The target was an S100/CaBP-9k-type calcium binding subdomain domain-containing protein from Pseudocrenilabrinae, or possibly one domain of it, with the sequence: MEPQMSKLEEAMEKVLDIFKQKCTRSQTMMKKDLKRTLRAELDNWLQNCKDKTKRDNILRELDENPHDCVNFDEFVYYVTRLMMCSHYYFQK

The starting design was a minibinder of 65 residues: SELERREGELNRMIPPALAEAERLERAVEESTDAVDKRERRAVAGKGNGYTVILVAQLESVEARL

Folding the sequences together gives this model.
């Protein structure tokens, strides 16, 4: 089967869709919604992370973030930090 | 081959991109001002995203080889 979109385009669209589903009209996501989204969407990475201390520190940083909302750039920041903590390519 | 050239190029690009992403993460940690810290998180997120895209491209090239 040949997709009409490239794999990269499709992946990026899905990332944006996840953010937009929880996004307010100010284009931000509530921090509580971000935490819920990370646990629902990244469960395998969170459970299989080799460096659980770094994972927990990333989640603590999110908890201690004084802003109640995150914008898309911050969403990408937390998601990519957790990916880089968990994905086999980065766990060297 | 063109795929092998691209693989070599990506392998050369990823280590410095990762080092820069790590530097940007340290810059977030060093900031004590909430507004500045938010701005640094945005920059770090872009650096992380760039690195992730390079790795995804490398994996795609390697699958085709």
């Amino acid at each position: 089967m040949e997709p009409q979109m490239s794999k990269l385009e499709e992946a990026m669209e899905k990332v944006l869709d996840i953010f937009k589903q929880k996004c307010t009209r100010s284009q931000t996501m509530m921090k509580k919604d971000l935490k819920r989204t990370l646990r629902a969407e990244l469960d395998n990475w969170l459970q299989n992370c080799k460096d659980k201390t770094k994972r927990d520190n990333i989640l603590r940083e999110l908890d201690e973030n004084p802003h109640d909302c995150v914008n898309f750039d911050e969403f990408v920041y937390y998601v990519t930090r957790l990916m880089m903590c968990s994905h086999y390519y980065f766990q060297k | 081959s063109e795929l092998e050239r691209r693989e070599g190029e990506l392998n050369r690009m990823i280590p410095p991109a990762l080092a820069e992403a790590e530097r940007l993460e340290r810059a977030v940690e060093e900031s004590t001002d909430a507004v500045d810290k938010r701005e640094r998180r945005a920059v770090a997120g872009k650096g992380n995203g760039y690195t992730v895209i390079l790795v995804a491209q490398l994996e795609s090239v390697e699958a085709r080889l």

The site was largely helical, running from Asp73 to Phe90 of the target, with contributions from Leu8 and the loop around His67. The binder's second helix lay along it, presenting Arg38 and Arg41 to the target's acidic Glu74, Asn48 to its Thr80, and Val52 and Val55 to its nonpolar Met83, Tyr89 and Phe90. From the binder's first helix, Ile14, Glu25 and Val28 met the target's Tyr89, Arg81 and Tyr77, respectively. All structures and outcomes described here were computed rather than measured. Each variant was made from the running best, initially the starting design, and compared with it.

The first variant combined Arg41 to Leu with Ile53 to Tyr. Arg41 had formed a salt bridge with the target's Glu74 and rested against its Tyr77 and Tyr78, while Ile53 had touched its Leu8. The pair was predicted to impair binding. The binder could no longer be placed reliably, so no new contacts could be assigned. Loss of the salt bridge was a plausible cause, but its effect could not be separated from that of the bulkier tyrosine.

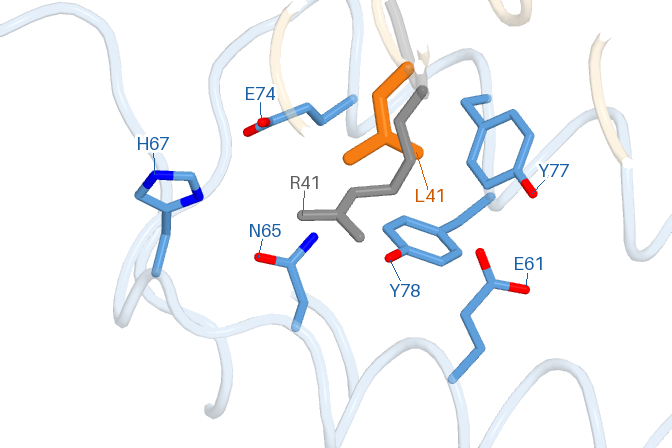
Arg41 to Leu, with the old side chain in gray, the new one in orange, and target residues including Glu74, Tyr77 and Tyr78 in blue. The close-ups each come from a single predicted structure, whose polar contacts are dashed; the description keeps to bonds found in a majority of the models.

In the binder's first helix, Ala21 to Leu enlarged a residue that had only grazed the target's Met84. This variant ranked far worse and yielded no dependable model of the complex. The alanine probably occupied a space too confined for a large side chain.

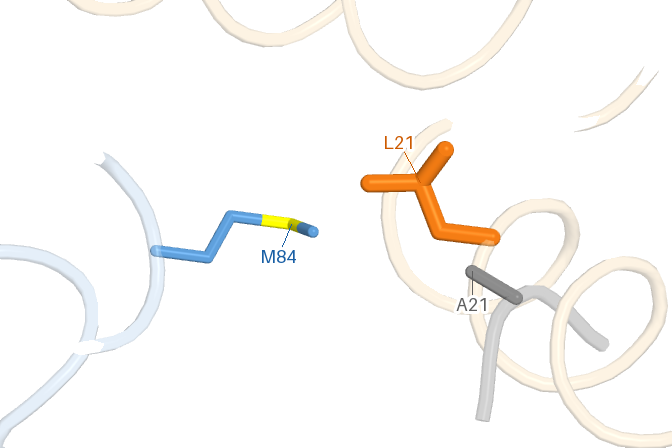
Ala21 to Leu beside the target's Met84.

One helical turn further along, Glu25 to Val replaced an acidic residue that had lain against the target's Arg81. The variant was predicted to bind far better and became the running best. Valine touched the same arginine, so the contacts alone did not explain the gain. The glutamate had made no salt bridge there despite its complementary charge, and a compact, uncharged side chain may have been less costly to bury against the arginine's aliphatic stem.

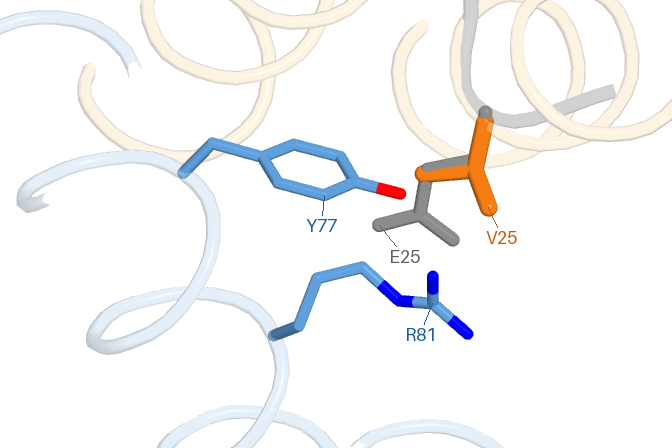
Glu25 to Val with the target's Tyr77 and Arg81.

Ser60 to Glu introduced a charge near the binder's C terminus, where the serine had made no consistent contact with the target. Predicted binding was essentially unchanged, and the replacement was not kept. The glutamate did form a salt bridge with the target's Lys7, but ion pairs at the rim of an interface compete with water, which may explain why this one added so little.

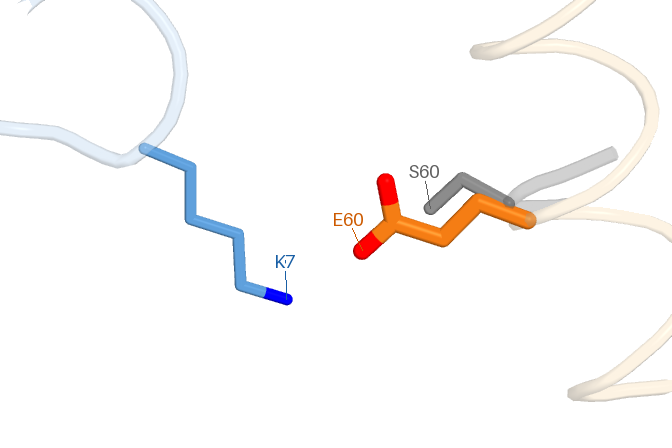
Ser60 to Glu and the target's Lys7.

Gly49 to Leu added a side chain midway along the binder's second helix, where the glycine had scarcely reached the target's Thr80. The replacement was predicted to improve binding and was carried forward with Val25. Leucine settled against the target's Val76 and Thr80, and the binder's Val52 gained a contact with the target's Phe90. It probably covered nonpolar surface that had been left vacant, and may also have steadied the helix, since leucine favors that conformation much more than glycine does.

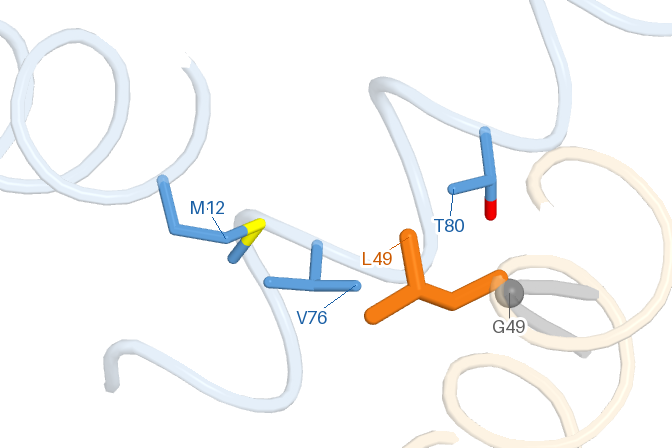
Gly49 to Leu among the target's Met12, Val76 and Thr80.

At the adjacent binder position, Asn48 to Leu exchanged an amide for a hydrocarbon of similar size. The asparagine had hydrogen-bonded to the target's Thr80 and leaned on both that residue and Met84. This variant ranked worse. Leucine spread across the target's Tyr77, Thr80, Arg81 and Met84, and the binder's Leu49 reached the target's Met12, but the hydrogen bond disappeared, as did the contact of Val52 with the target's Phe90. Broader packing apparently did not compensate for a well-placed polar interaction.

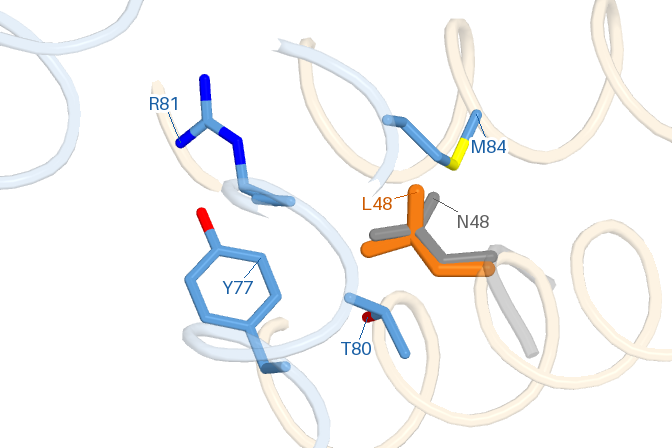
Asn48 to Leu facing the target's Tyr77, Thr80, Arg81 and Met84.

Ile14 to Lys altered a first-helix residue that had rested on the target's Tyr89. The variant was predicted to bind far worse, and its position on the target was left uncertain. A charge may have been poorly tolerated in these nonpolar surroundings, whether at the interface or between the binder's own helices.

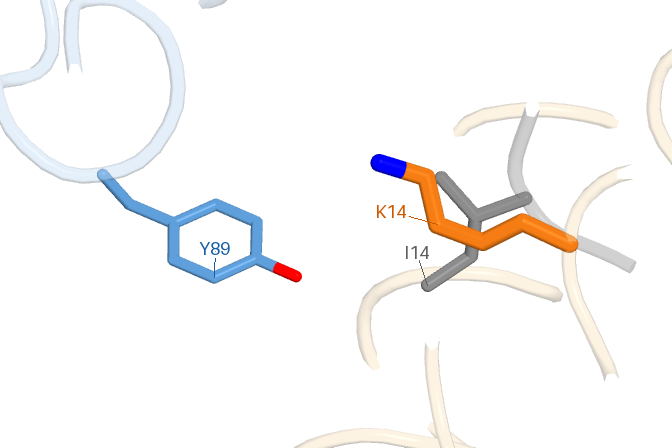
Ile14 to Lys next to the target's Tyr89.

Gly45 to Ile placed a branched side chain where the binder had made only glancing contact with the target's Val76, Tyr77 and Thr80. It ranked far worse, with no trustworthy arrangement of the two chains. The likely reason was that the helices passed very closely here, so that the glycine's sparse contacts reflected its small size and did not mark a cavity.

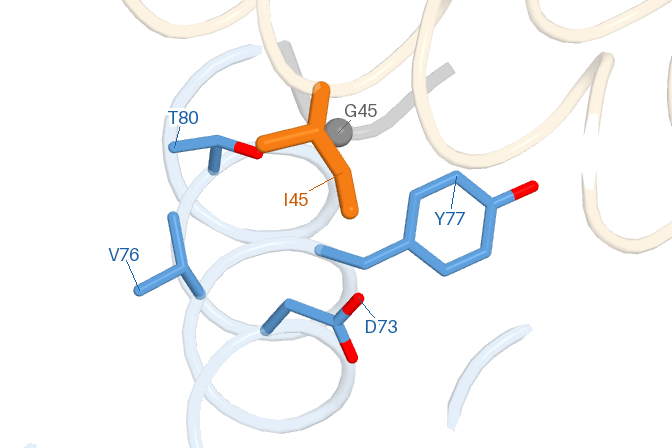
Gly45 to Ile opposite the target's Asp73, Val76, Tyr77 and Thr80.

The next variant paired Glu22 to Asp with Val25 to Thr. Glu22 had lacked a stable partner on the target, whereas Val25 had touched the target's Arg81. The variant ranked about level with the running best, which was retained. Asp22 likewise found no partner, and Thr25 preserved the contact with the arginine. Because threonine closely resembles valine in shape, the result suggested that a small, branched, uncharged residue sufficed at position 25, although this replacement was not examined alone.

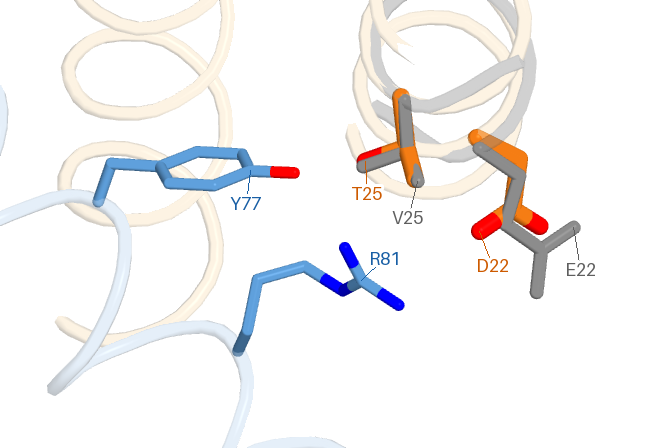
Val25 to Thr and Glu22 to Asp, shown with the target's Tyr77 and Arg81.

Leu18 to Phe and Asn48 to Gln were also introduced together. Leu18 had contacted the target's Phe90, and Asn48 had supplied the hydrogen bond to its Thr80 while touching its Met84. The combination was predicted to bind worse. Phe18 reached both Met84 and Phe90 of the target, and Gln48 hydrogen-bonded to Thr80 and the backbone of Tyr77, while the binder's Val52 lost touch with Met84. The larger residues may have crowded the existing packing, but neither could be blamed individually.

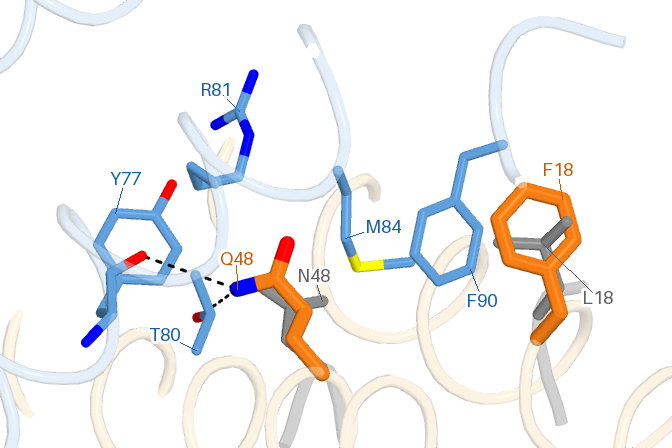
Asn48 to Gln and Leu18 to Phe with the target's Tyr77, Thr80, Arg81, Met84 and Phe90.

Ala21 to Met put a long, flexible side chain at a position that had no persistent target contact in the running best. The replacement was predicted to impair binding. Methionine reached the target's Met84, and Leu49 met its Met12, but the binder's Ile14, Leu49 and Thr51 parted from the target's Tyr89, Thr80 and Phe90, respectively. Added bulk at position 21 again seemed to disturb the fit, with methionine perhaps adapting more readily than leucine had.

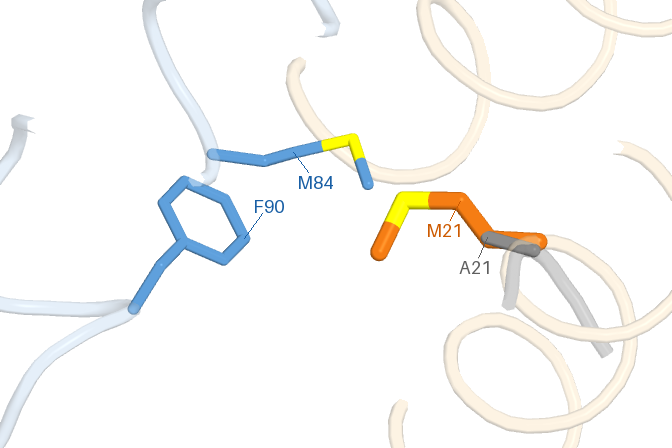
Ala21 to Met near the target's Met84 and Phe90.

Asn48 to Ala trimmed away the amide that had bonded to the target's Thr80 and lain beside its Met84. This variant ranked far worse. Alanine touched only Thr80, and the binder's Val52 lost its contacts with the target's Met84 and Phe90. Taken with the milder penalty for leucine, this implied that asparagine contributed both a hydrogen bond and a useful amount of bulk.

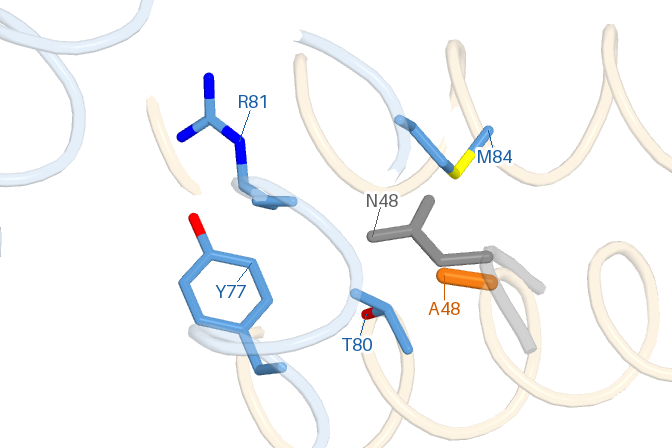
Asn48 to Ala with the target's Tyr77, Thr80, Arg81 and Met84.

Arg41 to Gly removed a side chain that, in the running best, had formed salt bridges with the target's Glu61 and Glu74, lain along its Tyr77 and Tyr78, and hydrogen-bonded to Tyr78. The variant was predicted to bind worse. Of these interactions, only a faint contact with Tyr77 survived. Arginine probably suited this patch because it could pair with the acids while its long stem covered the aromatic rings, and glycine may also have loosened the helix.

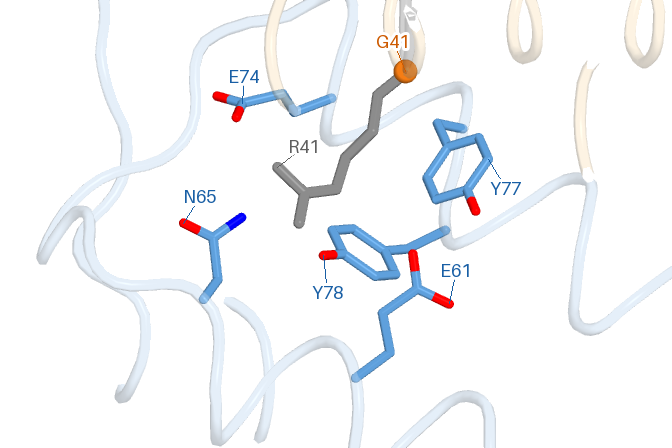
Arg41 to Gly amid the target's Glu61, Asn65, Glu74, Tyr77 and Tyr78.

Gly45 to Asn brought a polar residue to the position that had brushed the target's Val76, Tyr77 and Thr80. It was predicted to impair binding severely, and no reliable complex emerged. Since an amide fared as poorly as isoleucine, size appeared to matter more than polarity here.

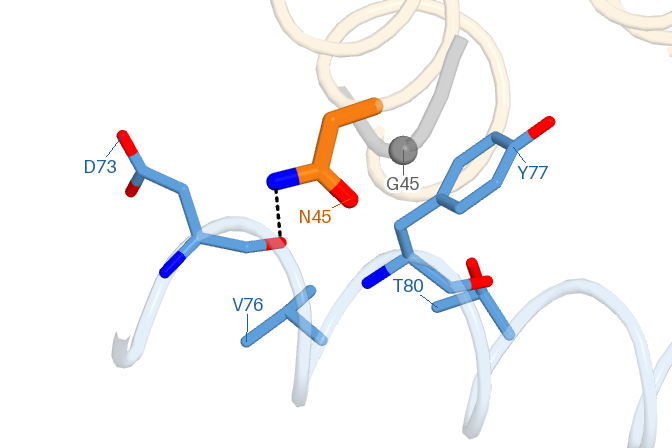
Gly45 to Asn across from the target's Asp73, Val76, Tyr77 and Thr80.

Ala34 to Ser and Glu59 to Met changed opposite ends of the binder's second helix. Ala34 had lightly touched the target's Pro66 and His67, and Glu59 had hydrogen-bonded to its Tyr88. The variant ranked better, and both replacements entered the running best. Ser34 sat against Pro66, while Met59 lay on the target's His87 and Tyr89. Elsewhere, the binder's Ile14 left Tyr89, and its Leu18 and Thr51 left the target's Phe90. Methionine may have suited the aromatic surface and serine the neighboring loop, but the gain could not be assigned to either alone.

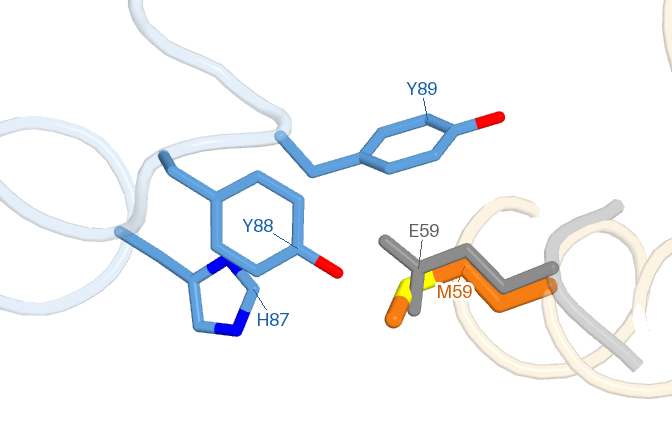
Glu59 to Met beside the target's His87, Tyr88 and Tyr89.

Ser34 to Pro then placed a ring at the position that had rested on the target's Pro66. The variant was predicted to bind worse. Proline made no lasting contact, and the binder shifted on the target. Its Leu18, Glu22 and Leu49 found new partners, but Arg38 separated from the target's His67, and Arg41 lost its bonds to the target's Glu74 and Tyr78. Proline's restricted backbone may have redirected the start of the helix and displaced both arginines.

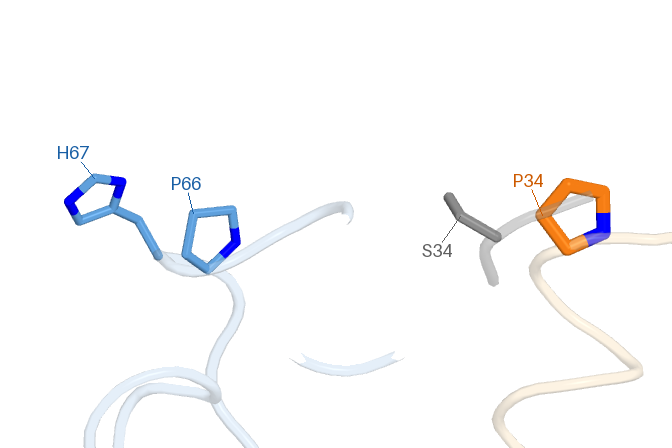
Ser34 to Pro with the target's Pro66 and His67.

Another variant combined Ala44 to Ile with Gly45 to Ser. Ala44 had contacted the target's Tyr77, and Gly45 had skimmed its Val76, Tyr77 and Thr80. The pair ranked far worse. Ile44 remained on Tyr77, and Ser45 touched Val76 and Tyr77 while hydrogen-bonding to the backbone of the target's Asp73. However, the binder's Val28 lost Tyr77 and its Arg41 lost the target's Tyr78. Crowding would agree with the other results at position 45, although the isoleucine could also have contributed.

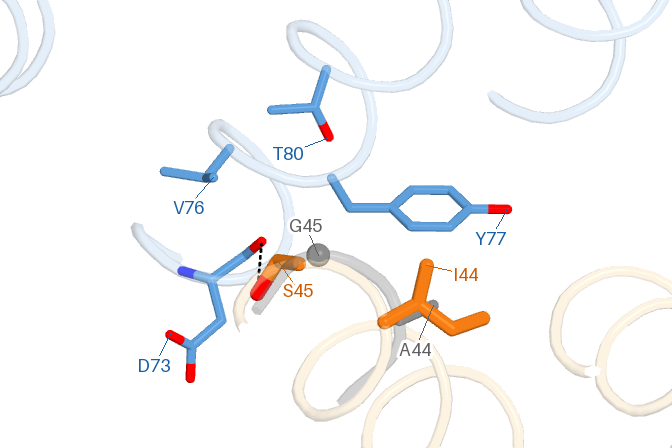
Gly45 to Ser and Ala44 to Ile against the target's Asp73, Val76, Tyr77 and Thr80.

The best design overall carried Glu25 to Val, Ala34 to Ser, Gly49 to Leu and Glu59 to Met. It ranked far better than the starting design, and its interface was predicted with confidence.

Its sequence was: SELERREGELNRMIPPALAEAERLVRAVEESTDSVDKRERRAVAGKGNLYTVILVAQLMSVEARL

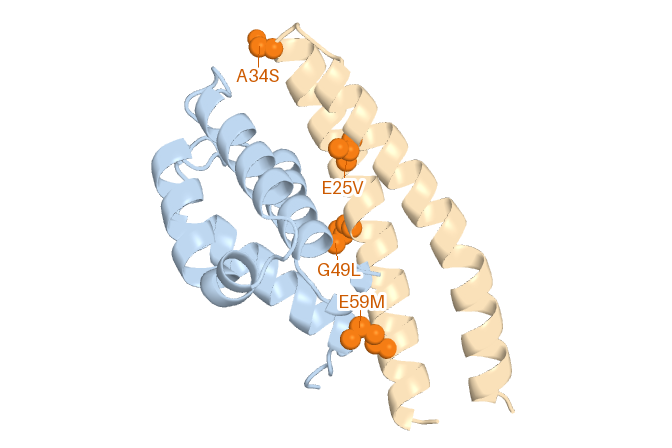
The whole final complex, with the target in pale blue, the binder in pale orange and the side chains that differ from the start as orange spheres.

Taken together, the predictions favored a binder helix whose chemistry followed that of the target surface. At the acidic end, the binder's Arg38 and Arg41 paired with the target's Glu74, and Arg41 also engaged its Glu61, Tyr77 and Tyr78. In the middle, the preferred binder residues were glycine at 45, asparagine at 48 to hydrogen-bond with the target's Thr80, and leucine at 49 to cover its Val76. Beyond these, the binder's nonpolar Val52, Val55, Leu58 and Met59 met the target's methionines and aromatic rings, with Met59 supported only in combination with Ser34. On the first helix, the predictions favored a compact, uncharged residue at 25 against the target's Arg81, which formed a salt bridge with the binder's Glu29 in the final design. They disfavored added bulk at binder positions 21 and 45, lysine at 14, proline at 34, and the loss of Arg41 or Asn48, even where a replacement made new contacts of its own.